# Swaps in a minibinder against an Undibacterium STAS domain protein

The target was a STAS domain-containing protein from Undibacterium.

Target sequence: MSMQAANDLNVNSATAILQSGLVAIAAGSTDFDMSRYTVVDSVAVTVMLAWQRAAVAAGKTATFRGVQDNLRSLIALYGVTDLLALEDQERH

Starting binder sequence: SEAAVRARMDKVIDAAVNDVVKAARRYEGEEGGEETVEKAIEFLLEALELILDGQLLKLPGVKDPAKRKRMADRIYKEDSARFLRKLEKRLAQ

The predicted pose of the binder on its target:
């Protein structure tokens, strides 16, 4: 049985995921779907901040859709919510 | 204020130490576990710098980029050292 889930954004997966997003930013794509990342730790916030910094350096802004509650809590704990463009699912 | 930034960074450090300790305990004795913990430490040291930079950009009284950089360098040296010391203490328990 595989022990690694595709939905991990943690210490085991962060390097590959970070680099993939940096390549996407260099190609002009700055909209990130975060909805699949359900198993996260503190490195997930680092990856998002690194992406945001790279997007700003390219004259753009990274946007993050589908950020789940556990990751939102980490972002809020770190006090960087206002540094990341987190798309809310707007509802009545 | 600089005091508010330092207080925020203390909370970040405590959360980061807890995450590394959890990873170390979960992977204790496993092949590749030490490398996994080392990579987490490297990422979290970078996180401290990135979060600190973001906090300092929000300070309206620190407009001079050179002054902001000196403040960032000073605080980061203190924070990274404190993170590593707290981590070493927790891992020895």
């Amino acid at each position: 049985m595989s022990m690694q889930a595709a939905n991990d954004l943690n210490v085991n997966s962060a390097t590959a995921i970070l680099q993939s997003g940096l390549v996407a930013i260099a190609a002009g794509s700055t909209d990130f779907d975060m909805s699949r990342y359900t198993v996260v730790d503190s490195v997930a916030v680092t990856v998002m901040l690194a992406w945001q910094r790279a997007a700003v350096a390219a004259g753009k802004t990274a946007t993050f859709r589908g950020v789940q509650d556990n990751l939102r809590s980490l972002i809020a704990l770190y006090g960087v919510t206002d540094l990341l463009a987190l798309e809310d699912q707007e509802r009545h | 204020s600089e005091a508010a930034v330092r207080a925020r960074m203390d909370k970040v450090i405590d959360a980061a130490v807890n995450d590394v300790v959890k990873a170390a305990r979960r992977y204790e004795g496993e092949e590749g576990g030490e490398e996994t913990v080392e990579k987490a430490i490297e990422f979290l040291l970078e996180a401290l710098e990135l979060i600190l930079d973001g906090q300092l950009l929000k300070l309206p009284g620190v407009k001079d980029p050179a002054k902001r950089k000196r403040m960032a360098d000073r605080i980061y040296k203190e924070d990274s050292a404190r993170f590593l010391r707290k981590l070493e203490k927790r891992l020895a328990q």

All structures and changes in binding described here were predicted by computer, not measured.

## Trial 1: T36Y

T36, in the binder's second helix, lay against V11 in a target loop. Swapping it for tyrosine gave a large predicted gain, and Y36 entered the baseline. The tyrosine kept V11, reached target N12 and hydrogen-bonded to target D41. Its length and hydroxyl probably suited this partly polar edge, although changes elsewhere may have contributed, including a new hydrogen bond from binder D19 to target Y78.

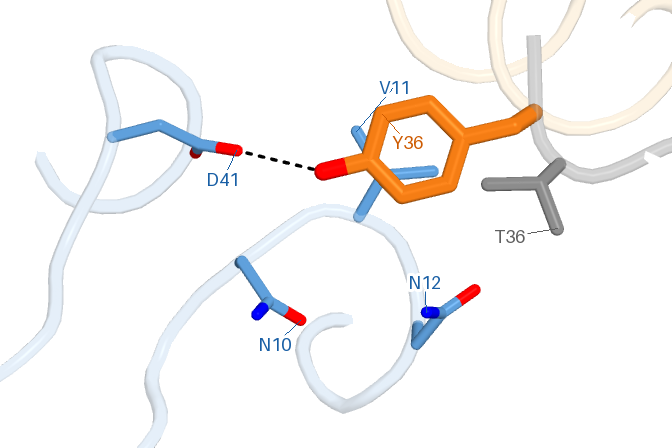
T36Y beside target N10, V11, N12 and D41, with the old side chain gray, the new one orange and target residues blue. In every panel, a dashed line is a polar contact in that particular model; the discussion ignores those that don't recur across predictions.

## Trial 2: Y36A

Alanine replaced the binder tyrosine that touched target V11, N12 and D41. The calculation strongly disfavored this, and Y36 stayed. A36 had no lasting contact with the target, and a hydrogen bond from binder Y27 to N12 did not compensate. A methyl group was probably too short to reach the loop.

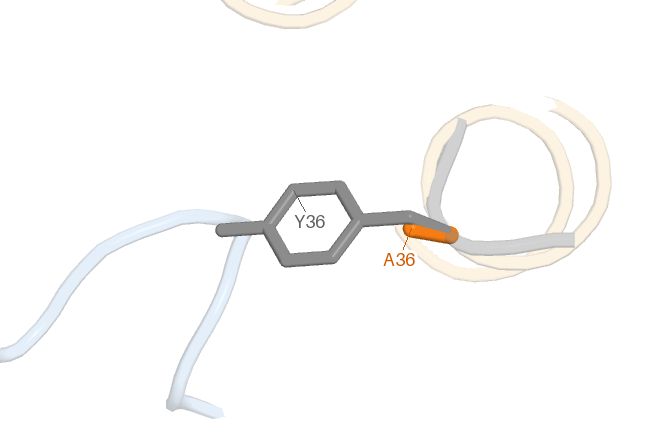
Y36A, with the old binder laid onto the new pose and no target residue near enough to draw.

## Trial 3: V12M

V12, in the binder's first helix, rested on target Y78. Methionine there brought a predicted loss and was dropped. M12 still touched Y78, but binder I51 no longer did, suggesting that the longer chain disturbed the packing around the ring.

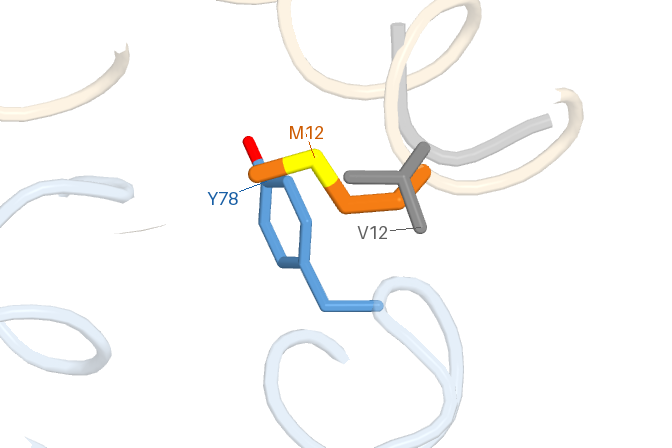
V12M next to target Y78.

## Trial 4: A23L and L50M

Binder A23 in the first helix had no stable target contact, while L50 in the second lay against L49, A50 and R53 of a target helix. The pair was favored by the calculation and joined the baseline. L23 stayed clear of the target, whereas M50 added target T46 to the leucine's contacts. Binder E49 and D53 formed salt bridges to R53 as binder E46 lost its own. Flexible methionine may have fitted this surface better, but neither swap was tested alone.

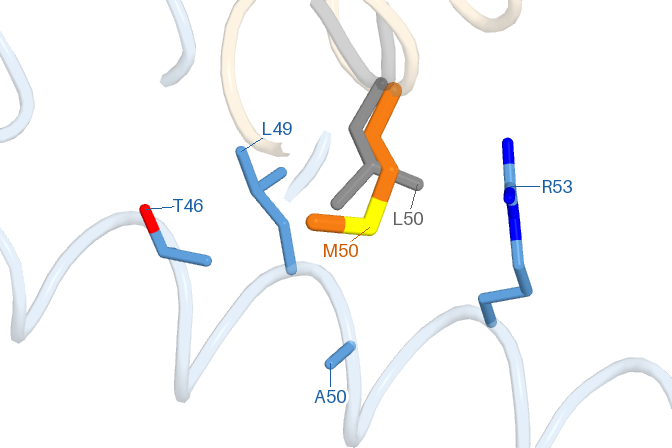
L50M among target T46, L49, A50 and R53.

## Trial 5: A40V

Binder A40, in the second helix, only grazed target V11 and V43. The valine swap was disfavored by the calculation and discarded. V40 packed against both residues, and binder F43 also reached V11, so the contacts did not explain the result. A branched side chain may have been awkward in this stretch of helix.

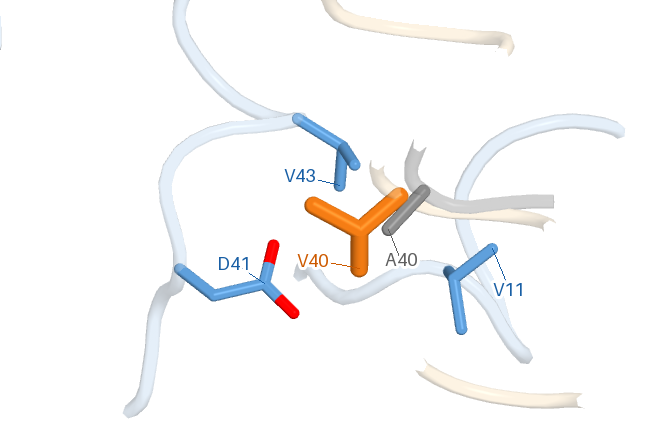
A40V near target V11, D41 and V43.

## Trial 6: K58R

K58, in the binder's second helix, formed a salt bridge with target D82. Arginine left predicted binding essentially unchanged, so lysine remained. R58 kept the bridge and also packed against D82, suggesting that either positive side chain could serve here.

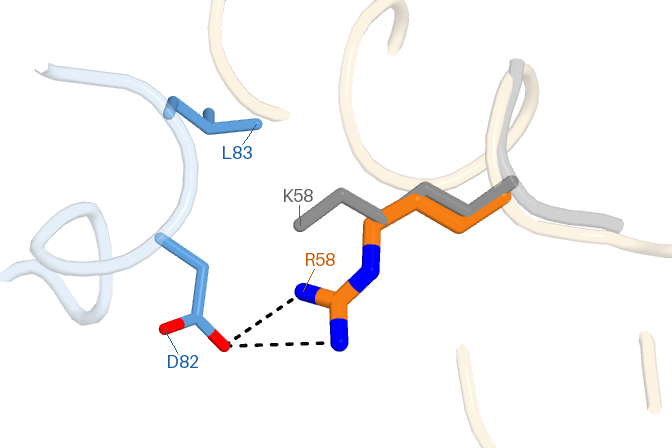
K58R beside target D82 and L83.

## Trial 7: L44D

Binder L44, in the second helix, packed against target S42 and Y78. A predicted loss followed the swap to aspartate, and leucine was retained. D44 hydrogen-bonded to Y78 but gave up the packing. That bond probably could not repay the cost of putting a charge where a hydrophobic side chain had sat.

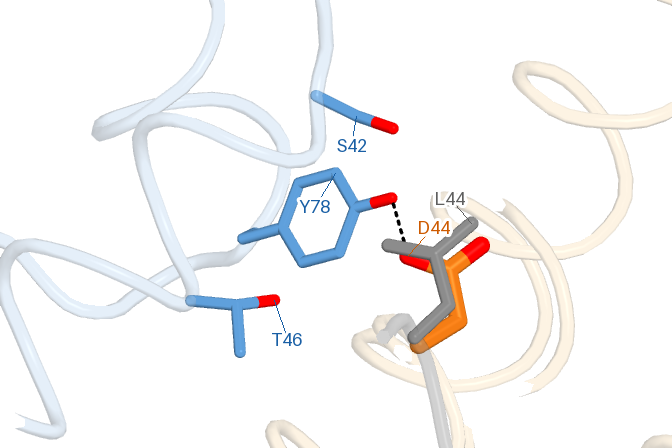
L44D with target S42, T46 and Y78.

## Trial 8: V12I, L23R, K39I and G54D

Binder V12 touched target Y78, and L23 had no regular partner. In the second helix, K39 lay on target V11 and G54 skimmed target L83. Together the swaps produced a large predicted loss, and none was kept.

I12 and I39 retained their partners. R23 hydrogen-bonded to the backbone of target V40 and touched target D41, while D54 pressed against L83. The binder's E49 lost its bridge to target R53, and its M50 left target T46. Placing aspartate against leucine may have been costly, though no swap could be singled out.

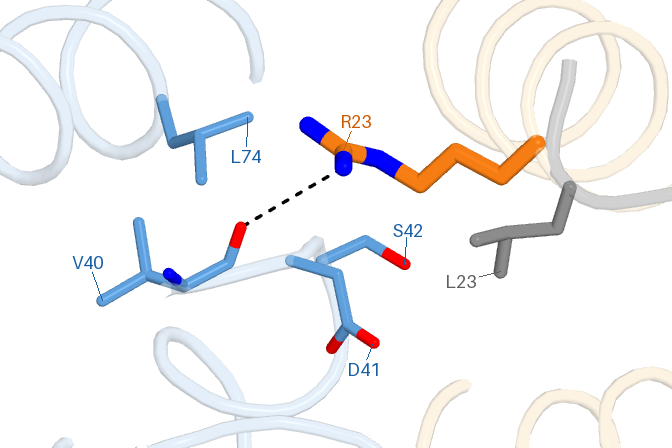
L23R near target V40, D41, S42 and L74.

## Trial 9: K39Q and M50L

Binder K39 rested on target V11, and M50 spanned target T46, L49, A50 and R53. The calculation disfavored the pair, leaving the baseline intact. Q39 still touched V11, but L50 fell short of T46, and the bridge from binder E49 to R53 disappeared. Either the reduced reach at 50 or the lost charge at 39 could have mattered.

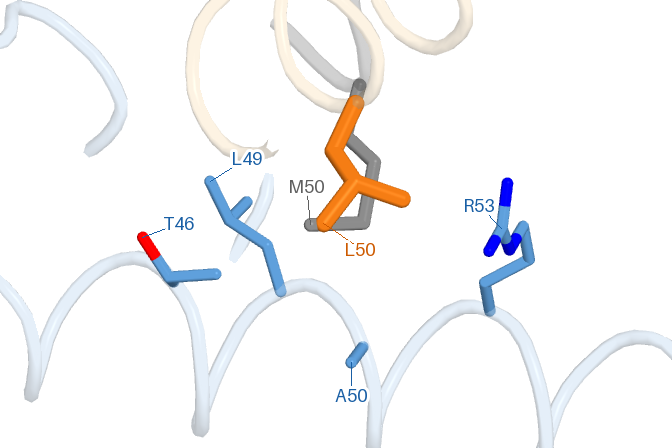
M50L facing target T46, L49, A50 and R53.

## Trial 10: V12I and A16L

These binder positions sat one helical turn apart, with V12 against target Y78 and A16 just brushing it. Enlarging both led to a predicted loss, and neither was adopted. I12 and L16 both packed on the ring, but binder L44 and I51 lost it, and I51 also left target L49. As with V12M, bulk on the first helix seemed to displace contacts from the second.

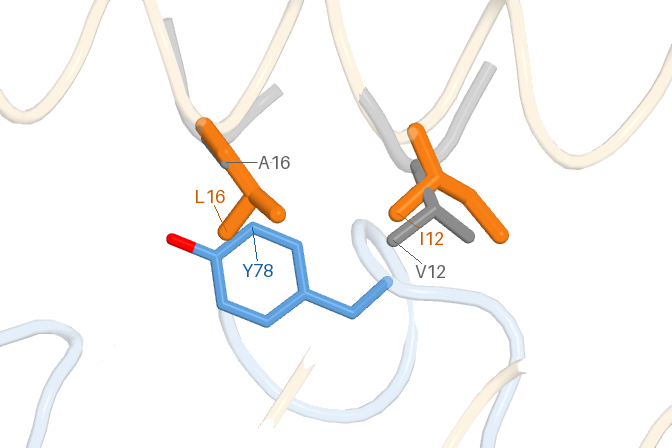
V12I and A16L around target Y78.

## Trial 11: A15G and E49R

Binder A15, in the first helix, touched target L77, and binder E49 paired with target R53. The predicted loss was large, so both swaps were dropped. The binder shifted, leaving G15 only faintly touching target S42 and Y78, and R49 without a partner. Binder D19 lost S42 and Y78 and moved near the like charge of target D41. Glycine may have loosened the helix, while arginine would be expected to repel R53.

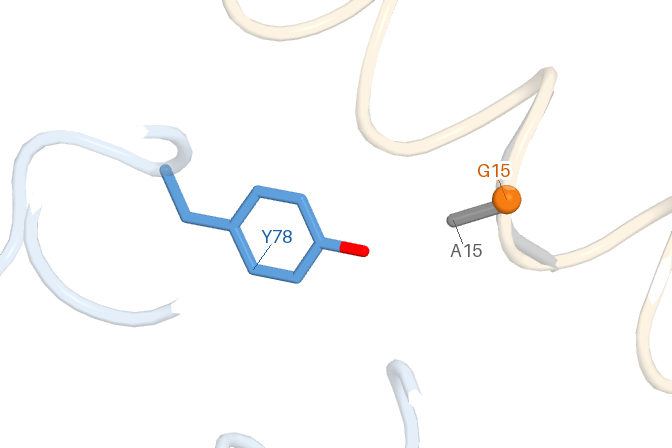
A15G near target Y78, with the old binder laid onto the new pose.

## Trial 12: Y36S and K58Y

Binder Y36 contacted target V11, N12 and D41, and K58 bridged to target D82. The calculation rated this pair about level with the baseline, which was kept. S36 hydrogen-bonded to N12, and binder Y27 engaged both V11 and N12. Y58 lost the bridge and only skimmed target L83. Serine's hydroxyl, helped by Y27, may have preserved a hold on the loop that alanine could not.

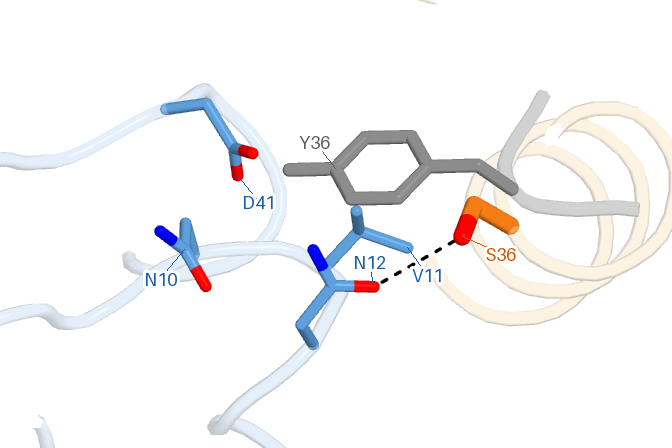
Y36S beside target N10, V11, N12 and D41.

## Trial 13: A15L, R26Q, M50R and Q55N

Binder A15 touched target L77, R26 in the first helix had no stable contact, and M50 covered the target patch from T46 to R53. Q55, in the second helix, grazed target G79, D82 and L83. This set was strongly disfavored by the calculation and was not carried forward.

The pose moved, and binder D19 again lost target S42 and Y78. L15 kept L77, Q26 brushed target N12, and N55 hydrogen-bonded to the backbone of Y78. R50 lost target T46 and L49 and sat near R53. Charge repulsion there and extra bulk at 15 were both plausible causes.

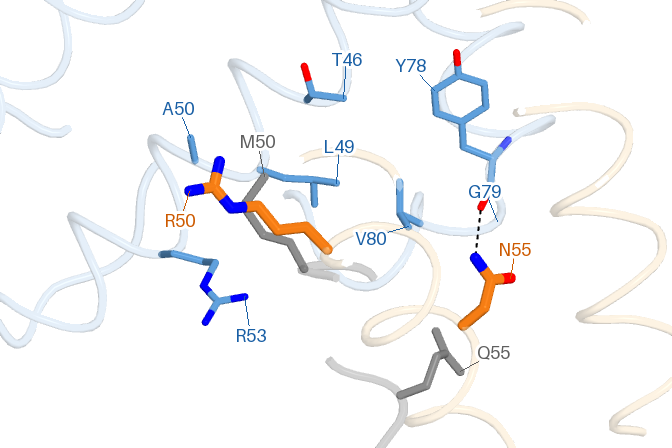
M50R and Q55N with target T46, L49, A50, R53, Y78, G79 and V80.

## Trial 14: R26H, E46D, E49D and K58E

Binder R26 had no regular partner, and E46 in the second helix lightly touched target T46. Binder E49 and K58 bridged to target R53 and D82, respectively. The result was a predicted loss, and the baseline stood. H26 and D46 changed little at the interface, but both bridges vanished. D49 was probably too short to reach R53, and E58, which only grazed target L83, now shared the charge of D82.

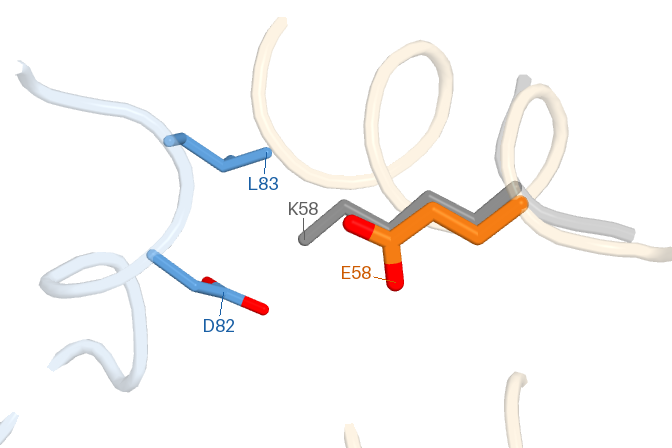
K58E near target D82 and L83.

## Trial 15: Y36F and M50F

Binder Y36 touched target V11 and N12 and hydrogen-bonded to D41, while M50 lay across target T46, L49, A50 and R53. Phenylalanine at both positions caused a large predicted loss and was rejected. The model could not place the binder reliably, so no contacts could be interpreted. The missing hydroxyl at 36 or the rigid ring at 50 might have been responsible.

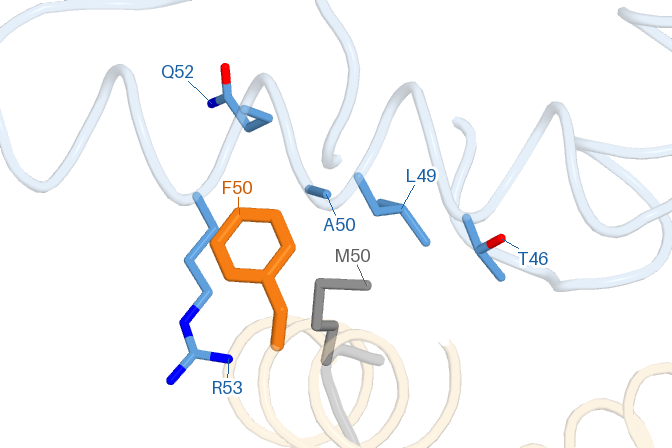
M50F with target T46, L49, A50, Q52 and R53.

## Trial 16: Y36T and M50L

These swaps restored the binder's starting residues in place of Y36, on target V11, N12 and D41, and M50, on the target patch from T46 to R53. Predicted binding barely moved, and the baseline was retained. T36 touched V11, as did binder A40, and binder Y27 hydrogen-bonded to N12. L50 missed T46, and binder E49 and D53 lost their bridges to R53. Given the earlier gains, this tie suggested that the value of Y36 and M50 depended on other residues, perhaps binder L23.

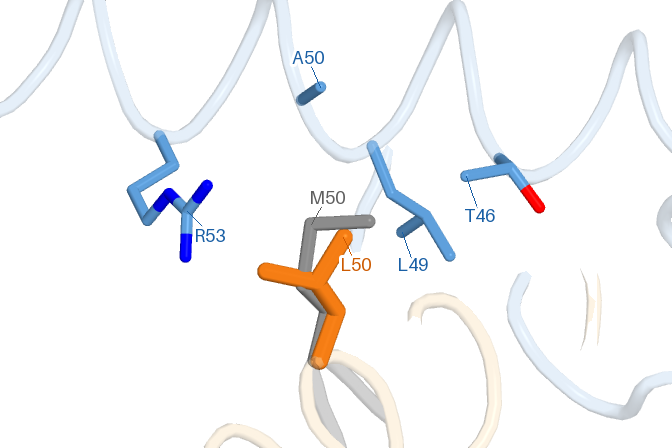
M50L against target T46, L49, A50 and R53.

## Trial 17: Y36T, A40G, Q55Y and R82E

Binder Y36 contacted target V11, N12 and D41, A40 brushed target V11 and V43, and Q55 grazed target G79, D82 and L83. R82, in the binder's third helix, had no lasting target contact. The combination yielded a predicted gain and became the baseline.

T36 packed on V11, joined by binder L23, while binder Y27 hydrogen-bonded to N12. G40 still touched the target only lightly, and E82 stayed clear of it. Y55 hydrogen-bonded to the G79 backbone and packed on L83, while binder K58 traded its bridge to D82 for simple packing. Tyrosine plausibly suited the mix of exposed backbone and hydrophobic surface near 55, but the credit belonged to the set.

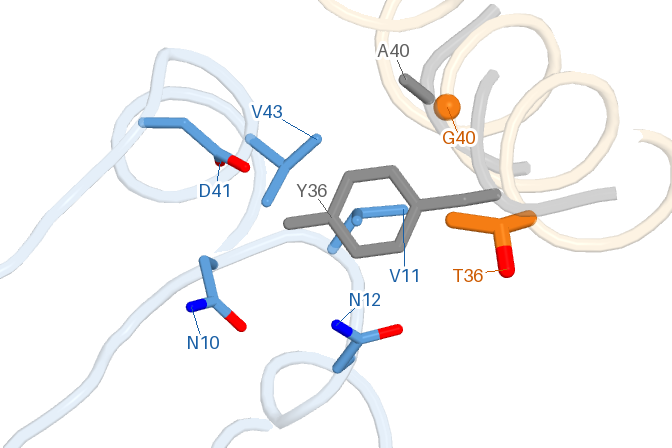
Y36T and A40G beside target N10, V11, N12, D41 and V43.

## Trial 18: L23I and M50Q

Binder L23 now rested on target V11, and M50 on target T46, L49, A50 and R53. The calculation heavily disfavored these swaps, and neither was kept. I23 held on to V11. Q50 touched L49 and hydrogen-bonded to the A50 backbone, but lost the remaining packing. Binder L44 also left target Y78, and binder E49 lost R53. A polar amide probably suited this largely hydrophobic patch poorly, though I23 may have contributed.

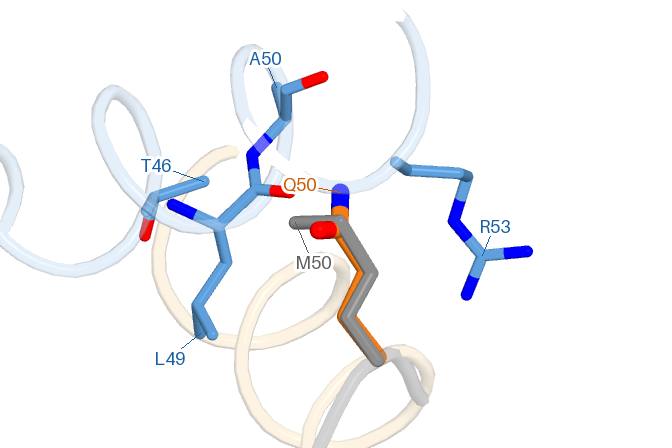
M50Q among target T46, L49, A50 and R53.

## Trial 19: Y27L and Y55M

Binder Y27, in the first helix, hydrogen-bonded to target N12, while Y55 bonded to the backbone of target G79 and touched target L83. Replacing both gave a predicted loss, so the tyrosines stayed. Neither L27 nor M55 held a target contact, and new bonds from binder R8 to G79 and target D82 did not make up the difference. The tyrosines' reach and hydroxyls probably mattered at these edges.

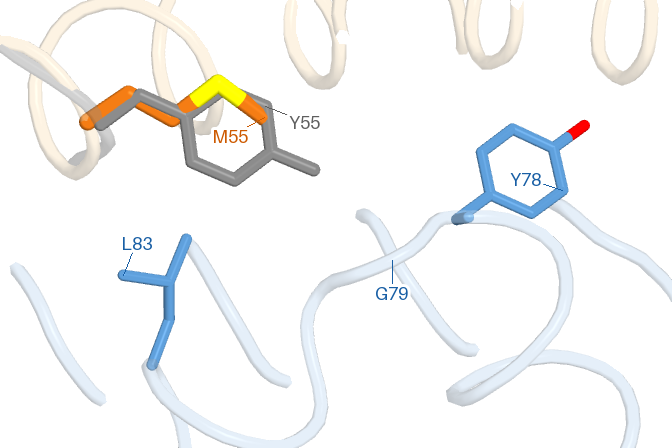
Y55M near target Y78, G79 and L83.

## What the predictions favor against this target

The best design came from trial 17 and carried A23L, A40G, L50M, Q55Y and R82E. It showed a large predicted gain over the start, with a confidently modelled interface.

Final binder sequence: SEAAVRARMDKVIDAAVNDVVKLARRYEGEEGGEETVEKGIEFLLEALEMILDGYLLKLPGVKDPAKRKRMADRIYKEDSAEFLRKLEKRLAQ

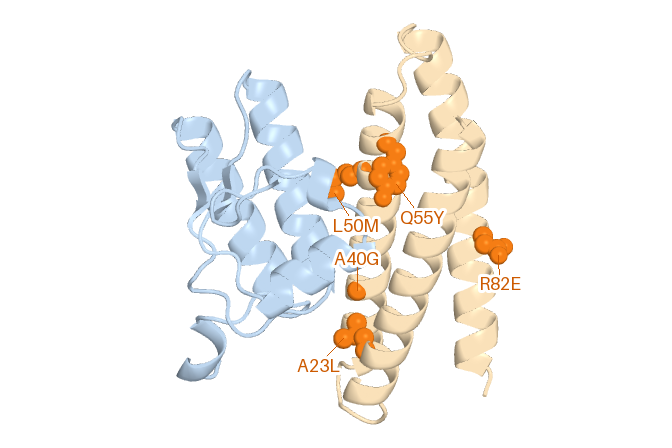
The whole final complex, with the target pale blue, the binder pale orange and side chains that differ from the start as orange spheres.

The predictions favored surrounding target Y78 with compact hydrophobic residues at binder 12, 15 and 16, plus L44 and I51, while binder D19 hydrogen-bonded to Y78 and target S42. Binder F43, which was never varied, covered target A14, V43 and T46. The target patch of T46, L49, A50 and R53 suited methionine, or in one setting leucine, at binder 50, with acidic E49 and D53 paired to R53.

At the target's V11 and N12 loop, the calculation favored a hydroxyl-bearing residue at binder 36 and a very small one at 40, with L23, Y27 and K39 alongside. At the opposite edge, the best design used tyrosine at 55 to engage target G79 and L83. Lysine and arginine at binder 58 did equally well, and their bridge to target D82 appeared dispensable.

Single swaps argued against methionine at binder 12, alanine at 36, valine at 40 and aspartate at 44. Combined swaps argued, less certainly, against extra bulk around target Y78, positive charge facing target R53, and glutamine or phenylalanine at binder 50. Added contacts did not by themselves bring a predicted gain, particularly when neighboring residues lost theirs.